The target is a YbaB/EbfC DNA-binding family protein from Halobacteriales.

Target sequence: MHGNTPHAGPEDGPVELEPEERRALRSDLAAVTNEARALLPDGYLVGGEIVEGTDGPAGTVAVRPPVGAVVSVDLSGEATTAELARHLAAAAALETKRNSGTVDQRAR

Starting antibody Fv, numbered sequentially along each chain: VH: QVQLVESGGGVVQPGRSLRLSCAASGFTFSEVNMHWVRQAPGKGLEWVAVIKKDEDNKYYADSVKGRFTISRDNSKNTLYLQMNSLRAEDTAVYYCARQSNLLRTGRILFSIWGQGTMVTVSS VL: DIQMTQSPSTLSASVGDRVTITCRASQSISSYLAWYQQKPGKAPKLLIYKASKLYSGVPLRFSGSGSGTEFTLTISSLQPDDFATYYCQQYYSGATFGQGTKVEIK

A model of the two together, with the target as the first chain:
């Protein structure tokens, strides 16, 4: 059985979140995801995950619109979950609008 | 533009009451915890009170418990501090401060402050 | 209550100097420490959080270090805009400020 290490705290290693920070991140991911779903019509797929970022683990919420590319936001900075959800939903709706126009042009 | 503007300071006698207001703009006020922090002339910063975004959860420094009441009106984007039974040691500039979301943990960090309003308690 | 003690209380320095300010906690606070700058008649501004992370827009000449009970704020080359009072604040349990360190022109 190995003994105690001289350094076992959260400062050991460059990218670790404390348990409470990780729990808070998961809670915020759920809130942004649910709020964005509520702002979007059927056909949009919303999901969130913790990813490895340049400053350690970070949260990302993404939307796959019915047409066009996936859009996403990072859970960083001062923005509230409601502000992030509104921004994400608006970006996803804009992506659909841009690609619906493209599809219409090709159909003609 | 995020902004906090305090008002309601003034000169009052000991034992009297005063109500401070803090008008907020540029962010979703109902989604953030709000604080009062004070600074006596020539002295350091002292945390006074918090009101959380989730209902009427309120906490106070021991020096003001039972005398001060923090409250908020989310429809007016306004934070309040009702100060009763004022004492000379309550003389300070009072700042409202927005709790930062940088930590996401609910721990207390202040990234946005108002300019403050002066309260003087003297005979 | 967690008590925060800063040293020195006042520091005289010239433009270009390296300035170091110390903050000591009465118990371990991990890395749950912030630094603020305050100029006369103005509100505090956040400089550093989590002991060493620079807040957005803070010049790179500012840095923080430490964990547990002892923390430092360093200004690598003091500028005219940096003459101010500096406060540490713990956020391990509630919020407690140090008494401040005034940085003055020598």
């Amino acid at each position: 059985m190995h003994g105690n290490t001289p350094h076992a705290g959260p400062e050991d290693g460059p990218v670790e979140l404390e348990p409470e920070e990780r729990r808070a991140l998961r809670s915020d991911l759920a809130a942004v995801t649910n709020e964005a779903r509520a702002l979007l019509p059927d056909g949009y797929l919303v999901g969130g995950e913790i990813v490895e970022g340049t400053d350690g683990p970070a949260g990302t919420v993404a939307v796959r619109p019915p047409v066009g590319a996936v859009v996403s936001v990072d859970l960083s900075g001062e923005a509230t979950t409601a502000e992030l959800a509104r921004h994400l939903a608006a970006a996803a709706a804009l992506e659909t609008k841009r690609n619906s126009g493209t599809v219409d042009q090709r159909a003609r | 533009q995020v902004q906090l503007v305090e008002s309601g300071g003034g000169v009052v006698q000991p034992g009297r009451s005063l109500r401070l207001s803090c008008a907020a703009s540029g962010f979703t006020f109902s989604e953030v915890n709000m604080h009062w922090v004070r600074q006596a002339p020539g002295k350091g910063l002292e945390w006074v009170a918090v009101i959380k975004k989730d209902e009427d959860n309120k906490y106070y420094a021991d020096s003001v418990k039972g005398r001060f009441t923090i409250s908020r009106d989310n429809s007016k984007n306004t934070l309040y501090l009702q100060m009763n039974s004022l004492r000379a040691e309550d003389t300070a500039v009072y700042y409202c401060a927005r709790q930062s979301n940088l930590l996401r943990t609910g721990r207390i960090l202040f990234s946005i402050w108002g300019q403050g309003t002066m309260v003087t308690v003297s005979s | 209550d967690i008590q925060m003690t800063q040293s020195p209380s006042t520091l005289s320095a010239s433009v270009g100097d390296r300035v170091t300010i110390t903050c000591r906690a009465s118990q371990s606070i991990s890395s749950y420490l912030a630094w603020y700058q305050q100029k006369p008649g103005k509100a505090p501004k956040l400089l550093i959080y989590k002991a060493s992370k620079l807040y957005s827009g803070v010049p790179l000449r500012f840095s923080g270090s430490g964990s547990g009970t002892e923390f430092t704020l360093t200004i690598s080359s003091l500028q005219p805009d940096d003459f101010a009072t500096y406060y540490c604040q713990q956020y391990y349990s509630g919020a407690t400020f140090g008494q401040g360190t005034k940085v003055e022109i020598k």

All structures and binding changes described here come from computational prediction, and none has been measured in the lab.

## Step 1: VH N101R, VH R107V, VL A95P

The starting design serves as the first template, the best design so far. Adding VH N101R, VH R107V and VL A95P is predicted to be severely damaging, and the variant cannot be placed reliably on the target.

In the template, VH N101 lies against target E78 and hydrogen-bonds with it, while VH R107 forms a salt bridge with target E20. Valine cannot make that bridge, and arginine may be too long to replace the asparagine. VL A95 has no stable contact, so the VH substitutions are the likelier causes.

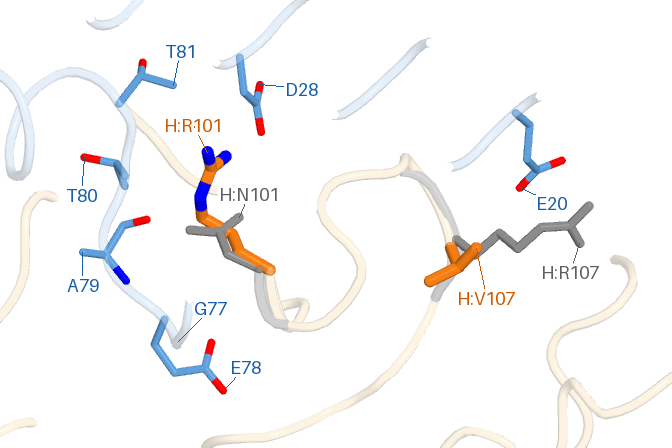
VH N101R and R107V overlaid on the template pose, with old side chains in gray, new ones in orange and target residues, including E20 and E78, in blue. Each close-up shows one of several predicted models, with close polar atoms joined by dashes; the discussion ignores those that don't recur across predictions.

## Step 2: VH N101F, VH R104P

With VH N101F and R104P, predicted binding is much weaker, and no dependable pose emerges. VH R104 normally pairs with target D28 and hydrogen-bonds to the backbone of target A79. Proline can do neither, and it restricts the shape of the CDR-H3 loop. Phenylalanine meanwhile removes the polar amide beside target E78. Either loss could explain the result.

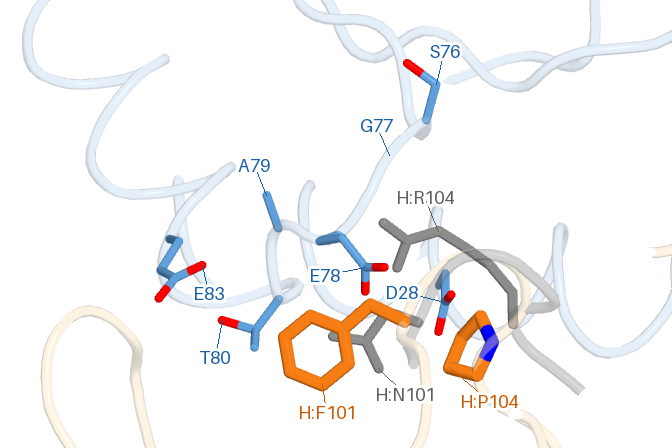
VH N101F and R104P overlaid on the template pose, near target D28, E78 and A79.

## Step 3: VH R104F, VL K50R

Combining VH R104F with VL K50R is predicted to be highly damaging, leaving the binding geometry uncertain. VL K50 forms a salt bridge with target E21, which arginine could in principle keep. The more drastic change is at VH 104, where phenylalanine supplies bulk but no charge for target D28 and no side-chain donor for the target backbone.

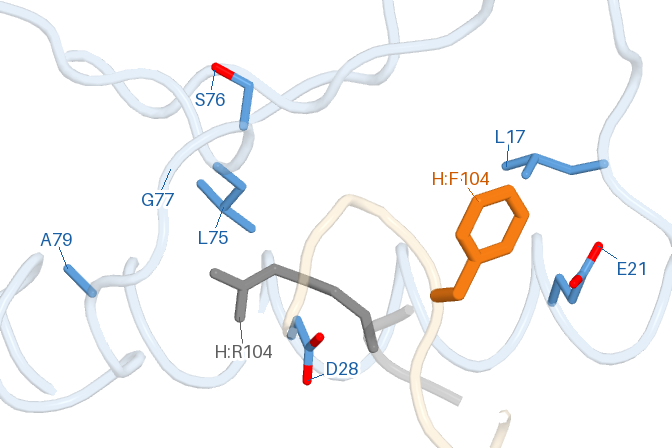
VH R104F with surrounding target residues, including D28, L75 and A79.

## Step 4: VH S100I, VH N101Y, VH R104N

Predicted binding is far weaker after VH S100I, N101Y and R104N. The variant has no trustworthy pose, so only the old contacts offer clues. VH S100 hydrogen-bonds to target E78, and isoleucine lacks its hydroxyl. Tyrosine may crowd the same glutamate, while asparagine at VH 104 is polar but has neither the reach nor the charge of arginine.

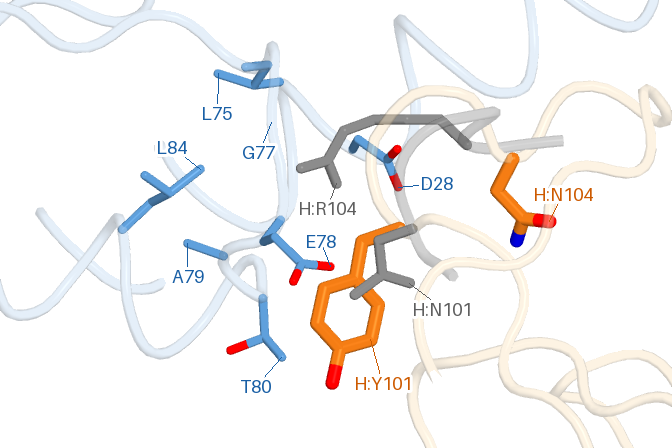
VH R104N and N101Y near target D28, E78 and A79.

## Step 5: VH S111H, VL K50R

The pair VH S111H and VL K50R is predicted to be damaging, though less so than the earlier substitutions. Histidine keeps the serine's hydrogen bond to target E78 and adds packing, and arginine likewise keeps the bridge to target E21 while resting against it. Elsewhere, VL S30 and VL Y32 pick up contacts with target E18, and VL Y32 also bonds to target E20. These contacts do not explain the decline: a busier interface is not necessarily a better one.

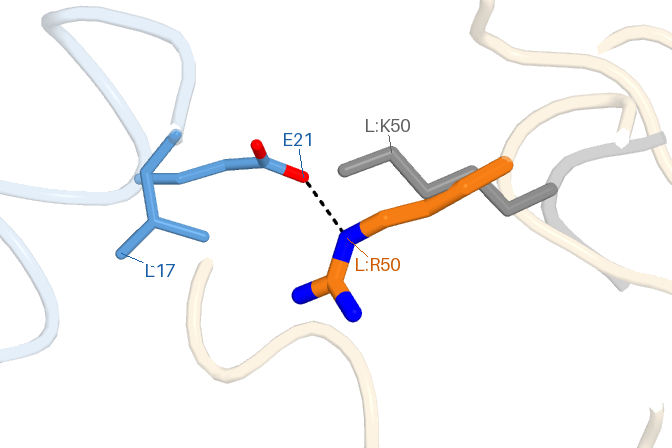
VL K50R beside target L17 and E21.

## Step 6: VH R98K, VH S111D, VL S30N

Together, VH R98K, VH S111D and VL S30N make predicted binding much weaker, with no reliable placement. In the template, VH R98 hydrogen-bonds to the backbone of target E78, and VH S111 bonds to the same residue. Aspartate would put a negative charge beside that glutamate, a plausible source of repulsion, and the shorter lysine may miss the backbone. VL S30 has no consistent contact to lose.

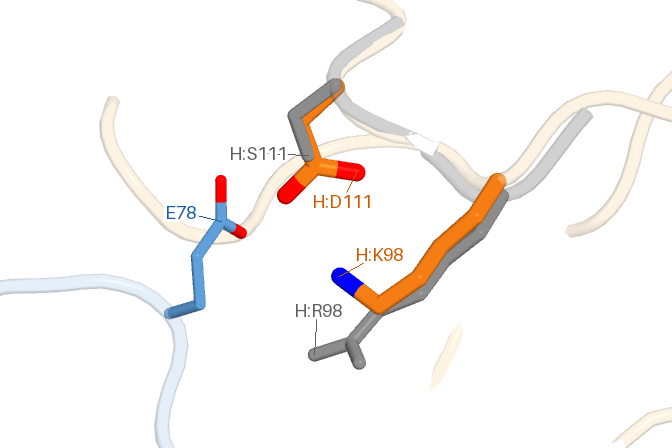
VH R98K and S111D overlaid on the template pose at target E78.

## Step 7: VH E31D, VH T105I, VL Y32S

The substitutions VH E31D, VH T105I and VL Y32S give weaker predicted binding. The pose moves, and VH D31 hydrogen-bonds to and rests on target T80, where glutamate lay against target T80 and A82. VH I105 keeps the threonine's packing with target E20 and E21. VL 32 remains marginal, and VL K53 gains a salt bridge to target D55.

A hydrophobic side chain against acidic residues may be a poor match, but this step cannot separate the three effects.

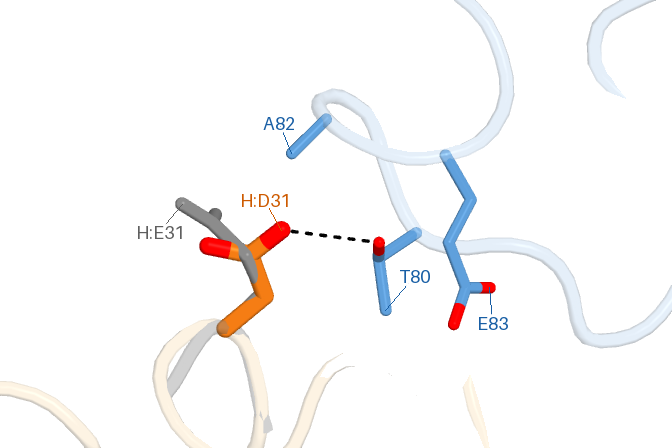
VH E31D near target T80, A82 and E83, with the template overlaid on the new pose.

## Step 8: VH R98L, VL Y55A

Introducing VH R98L and VL Y55A is predicted to be very damaging, and the complex becomes poorly defined. Both positions border target E78: VH R98 bonds to its backbone, while VL Y55 only grazes it. A leucine side chain cannot donate hydrogen bonds, and the substitution removes a positive charge near the glutamate. Losing the tyrosine ring could also contribute.

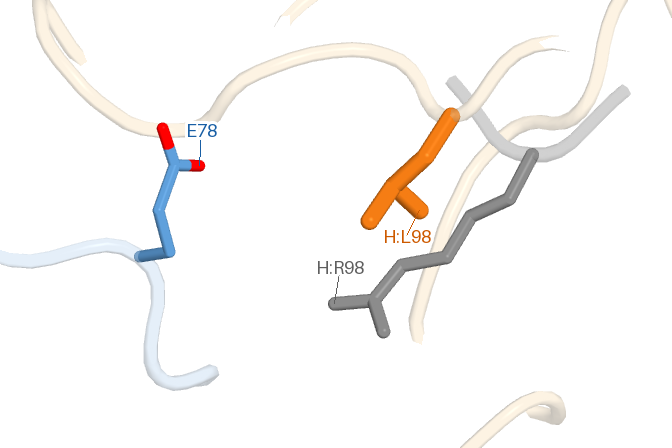
VH R98L next to target E78.

## Step 9: VH R104Y, VL Y32F

Predicted binding is far weaker with VH R104Y and VL Y32F, and no convincing pose is found. The VL substitution merely removes a hydroxyl from a ring that brushes target E18, E20 and E21. Suspicion therefore falls on VH 104, where tyrosine can donate a hydrogen bond but cannot replace the salt bridge to target D28.

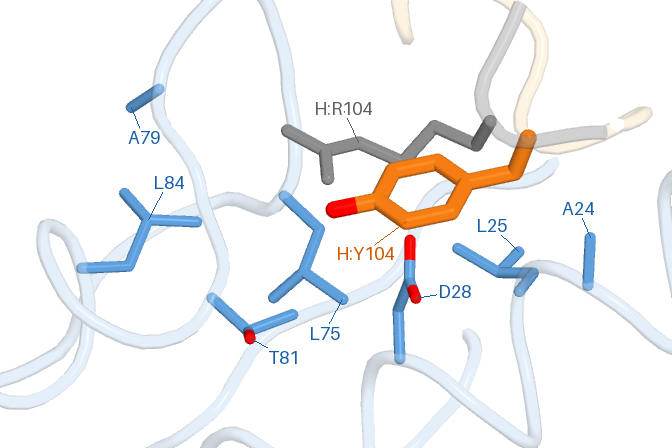
VH R104Y overlaid on the template pose, among target residues including D28, L75 and A79.

## Step 10: VH R104Q, VH S111H, VL Y32K

The set VH R104Q, VH S111H and VL Y32K is predicted to be strongly damaging. Glutamine preserves hydrogen-bond donors at VH 104 but gives up length and the charge facing target D28. VH S111H, beside target E78, was already part of the setback in step 5. Without a credible pose, the contribution of the new VL lysine cannot be read.

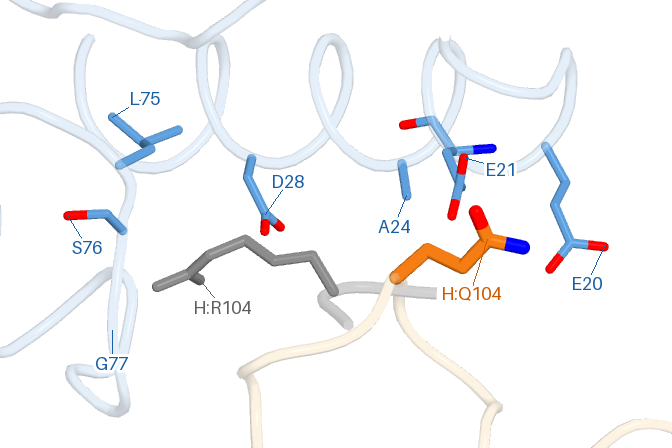
VH R104Q overlaid on the template pose, near target D28, L75 and S76.

## Step 11: VH S100T, VH R104L

After VH S100T and R104L, predicted binding is much weaker and the orientation is unresolved. Threonine retains a hydroxyl for target E78, although its extra methyl group may not fit. Leucine abandons the arginine's polar interactions with target D28 and A79. Aromatic, polar and aliphatic replacements at VH 104 have all fared badly, which suggests a need for arginine, though each came with other substitutions.

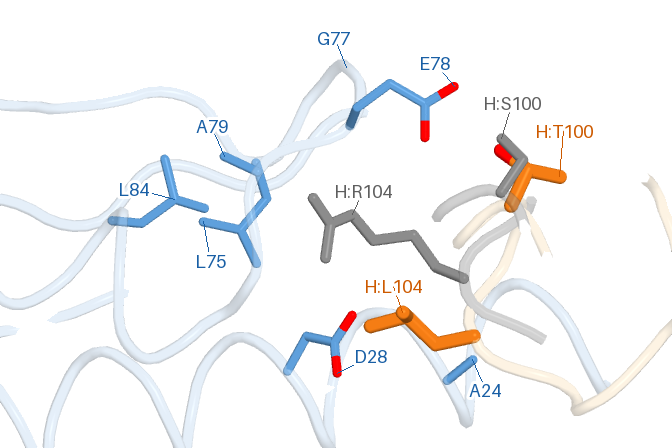
VH R104L and S100T overlaid on the template pose, near target D28, E78 and A79.

## Step 12: VL Y32K, VL A95P

Pairing VL Y32K with VL A95P is predicted to be advantageous, and this variant becomes the template. Where tyrosine only skimmed the acidic patch, VL K32 forms a salt bridge with target E21. VL P95, like the alanine before it, makes no lasting contact.

The pose also adjusts. VH R98 trades its bond to the backbone of target E78 for a salt bridge with that residue. VH R104 gains packing with target L75 and a bond to the backbone of target S76. VH T28 loses its backbone hydrogen bond to target E83 and its bond to target R86.

Charge complementarity is the simplest explanation, though an indirect effect of proline is possible. Both substitutions appeared in discarded variants, in steps 1 and 10, where their companions probably did the harm.

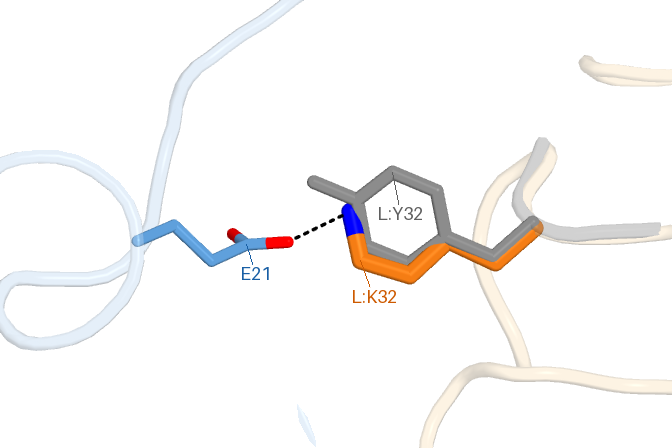
VL Y32K beside target E21, with the previous template overlaid on the new pose.

## Step 13: VH K52E, VH T105L

On the new template, VH K52E and T105L are predicted to be severely damaging. Leucine still lies against target E21, but VH R107 loses its salt bridge and packing with that residue. VH R104 switches a hydrogen bond from the backbone of target S76 to that of L75, and VL Y55 gains one to target E78.

The larger leucine may displace VH R107. VH 52 has no persistent contact in either form, yet reversing its charge could be unfavorable against so acidic a target.

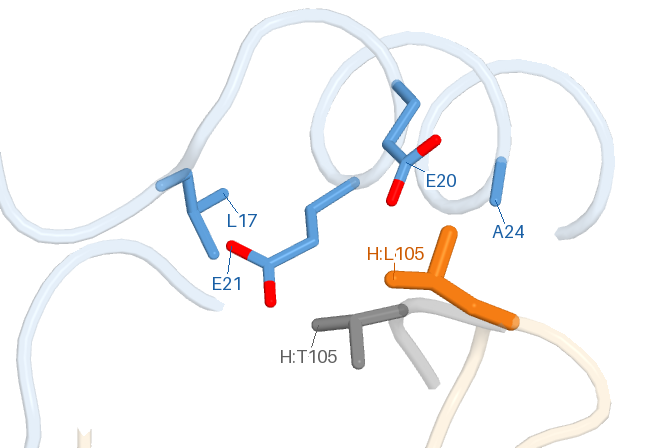
VH T105L with target L17, E20, E21 and A24.

## Step 14: VH L102P, VL S30T, VL S31M

With VH L102P, VL S30T and VL S31M, predicted binding is far weaker, and the Fv has no clear position on the target. Neither VL serine holds a regular contact, whereas VH L102 covers target G77 and E78. Proline would shrink that surface and might distort the neighboring backbone, through which VH N101 bonds to target E78.

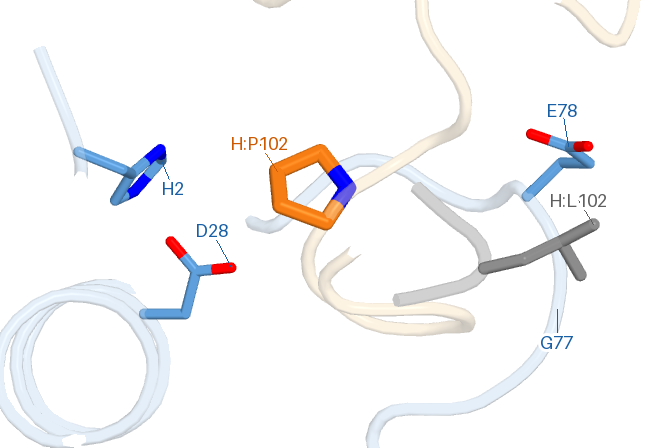
VH L102P overlaid on the template pose, near target G77 and E78.

## Step 15: VH V32M, VH N57Y, VL S28M

The trio VH V32M, VH N57Y and VL S28M is predicted to be tolerated, with essentially no change, and is not carried forward. VH 32 only brushes target T80 before and after, and the other two positions never engage the target steadily. The pose shifts and VH E31 gains a hydrogen bond to target T80, without evident benefit. These peripheral sites seem to have room for larger side chains.

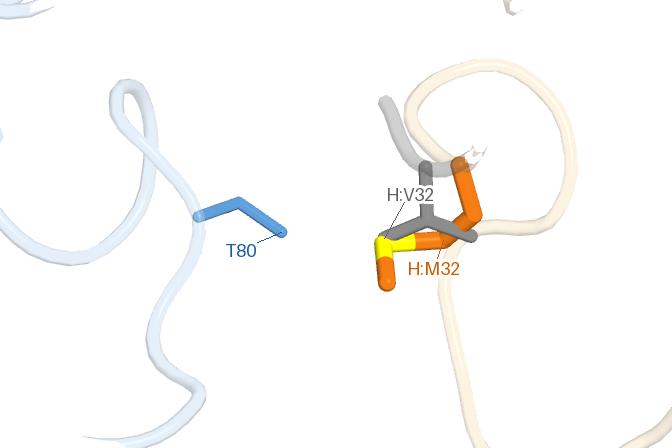
VH V32M beside target T80.

## Step 16: VH N101I, VH G106Q, VH R107M

Predicted binding becomes much weaker with VH N101I, G106Q and R107M. Isoleucine keeps its own backbone bond to target E78 and lies along target E78 to T80, but the asparagine's bonds to the backbone of target E78 and A79 disappear. Methionine forfeits the salt bridges to target E20 and E21, and glutamine loses the glycine's faint touch on target A24.

In the altered pose, VH T28 regains contacts with target E83 and R86, while VH L102 leaves target E78 and VH R104 releases the backbone of target S76 and G77. Hydrophobic packing appears to be a poor exchange for this polar network.

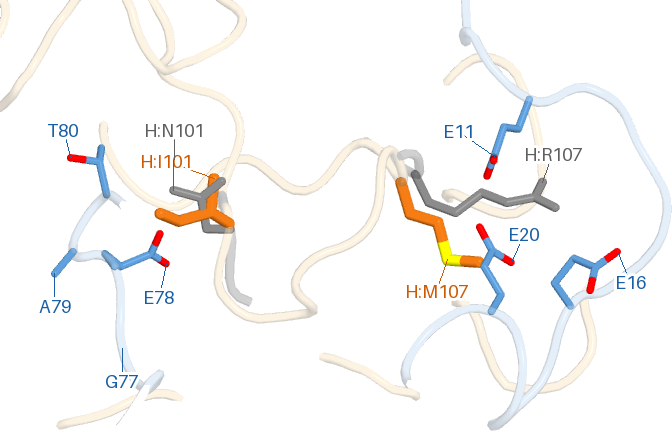
VH N101I and R107M near target E20, E78 and A79, with the template overlaid on the new pose.

## Step 17: VH F27I, VH E31D, VL Y55S

With VH F27I, VH E31D and VL Y55S, predicted binding is stronger, and all three enter the template. VH D31 adds a hydrogen bond to the existing packing with target T80. VH I27 lightly touches target E83, VL S55 gives up a slight contact with target E78, and VH R98 recovers its bond to that glutamate's backbone.

The shorter aspartate may suit target T80, and the small serine may give VH R98 room. However, VH E31D made the same bond in the discarded variant of step 7, so the credit belongs to the combination.

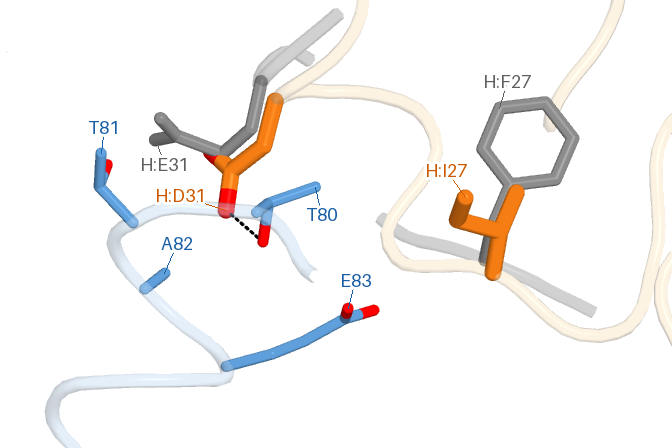
VH E31D and F27I with target T80, T81, A82 and E83.

## Step 18: VH L102A, VH R104L, VL S31V

Adding VH L102A, VH R104L and VL S31V is predicted to be highly damaging, and no reliable complex results. In this template, VH R104 rests against target L75 and bonds to the backbone of target S76, G77 and A79. Leucine might imitate the packing but cannot supply those bonds. Alanine probably loses much of the contact with target G77 and E78, while VL S31 has no stable partner.

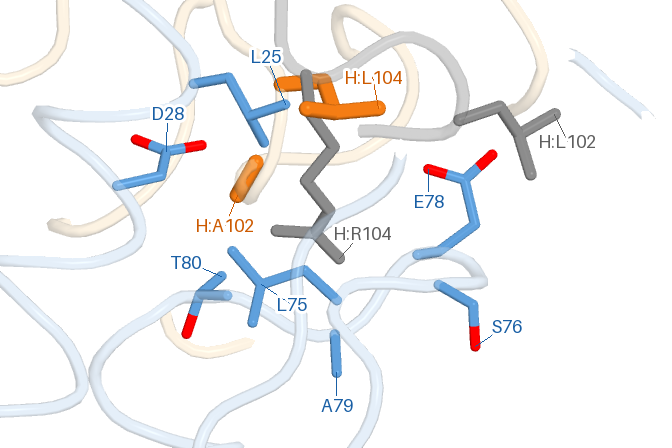
VH R104L and L102A overlaid on the template pose, near target L75, S76, E78 and A79.

## The best design and what the target favors

The best design is the template from step 17, carrying VH F27I, VH E31D, VL Y32K, VL Y55S and VL A95P. Its predicted binding is far stronger than that of the starting design, although confidence in the modelled interface is moderate.

Final sequence: VH: QVQLVESGGGVVQPGRSLRLSCAASGITFSDVNMHWVRQAPGKGLEWVAVIKKDEDNKYYADSVKGRFTISRDNSKNTLYLQMNSLRAEDTAVYYCARQSNLLRTGRILFSIWGQGTMVTVSS VL: DIQMTQSPSTLSASVGDRVTITCRASQSISSKLAWYQQKPGKAPKLLIYKASKLSSGVPLRFSGSGSGTEFTLTISSLQPDDFATYYCQQYYSGPTFGQGTKVEIK

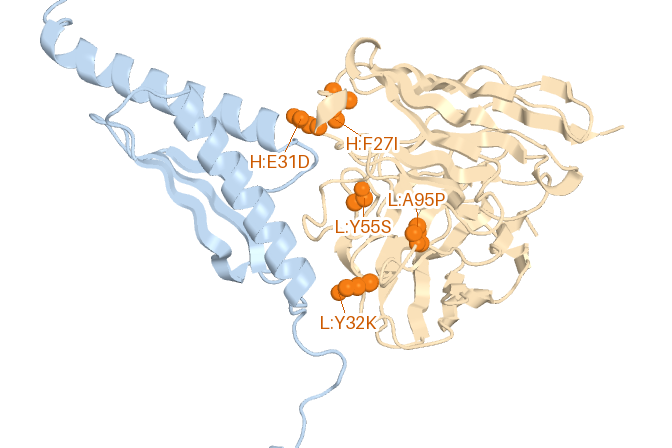
The whole final complex, with the target in pale blue, the binder in pale orange and side chains that differ from the start as orange spheres.

The predictions favor a largely polar CDR-H3 grip on the target loop from L75 to A79. Target E78 is its center, held by arginine at VH 98, small hydroxyl side chains at VH 100 and 111, asparagine at VH 101 and leucine packing at VH 102. VH 104 appears to need arginine, a long donor that can reach along the loop's backbone.

Around this core, the predictions favor positive charges facing the target's acids: VH R107 at E20 and E21, VL K32 at E21, and VL K53 at D55. Compact polar residues complete the interface, with VH T105 against target E21, VH D31 at target T80 and VH T28 at target E83.

They disfavor replacing the CDR-H3 arginines, putting bulky or hydrophobic residues at VH 101 or 105, introducing proline at VH 102 or 104, and adding negative charge beside target E78. Because every substitution was tested alongside others, these preferences remain inferences from combinations.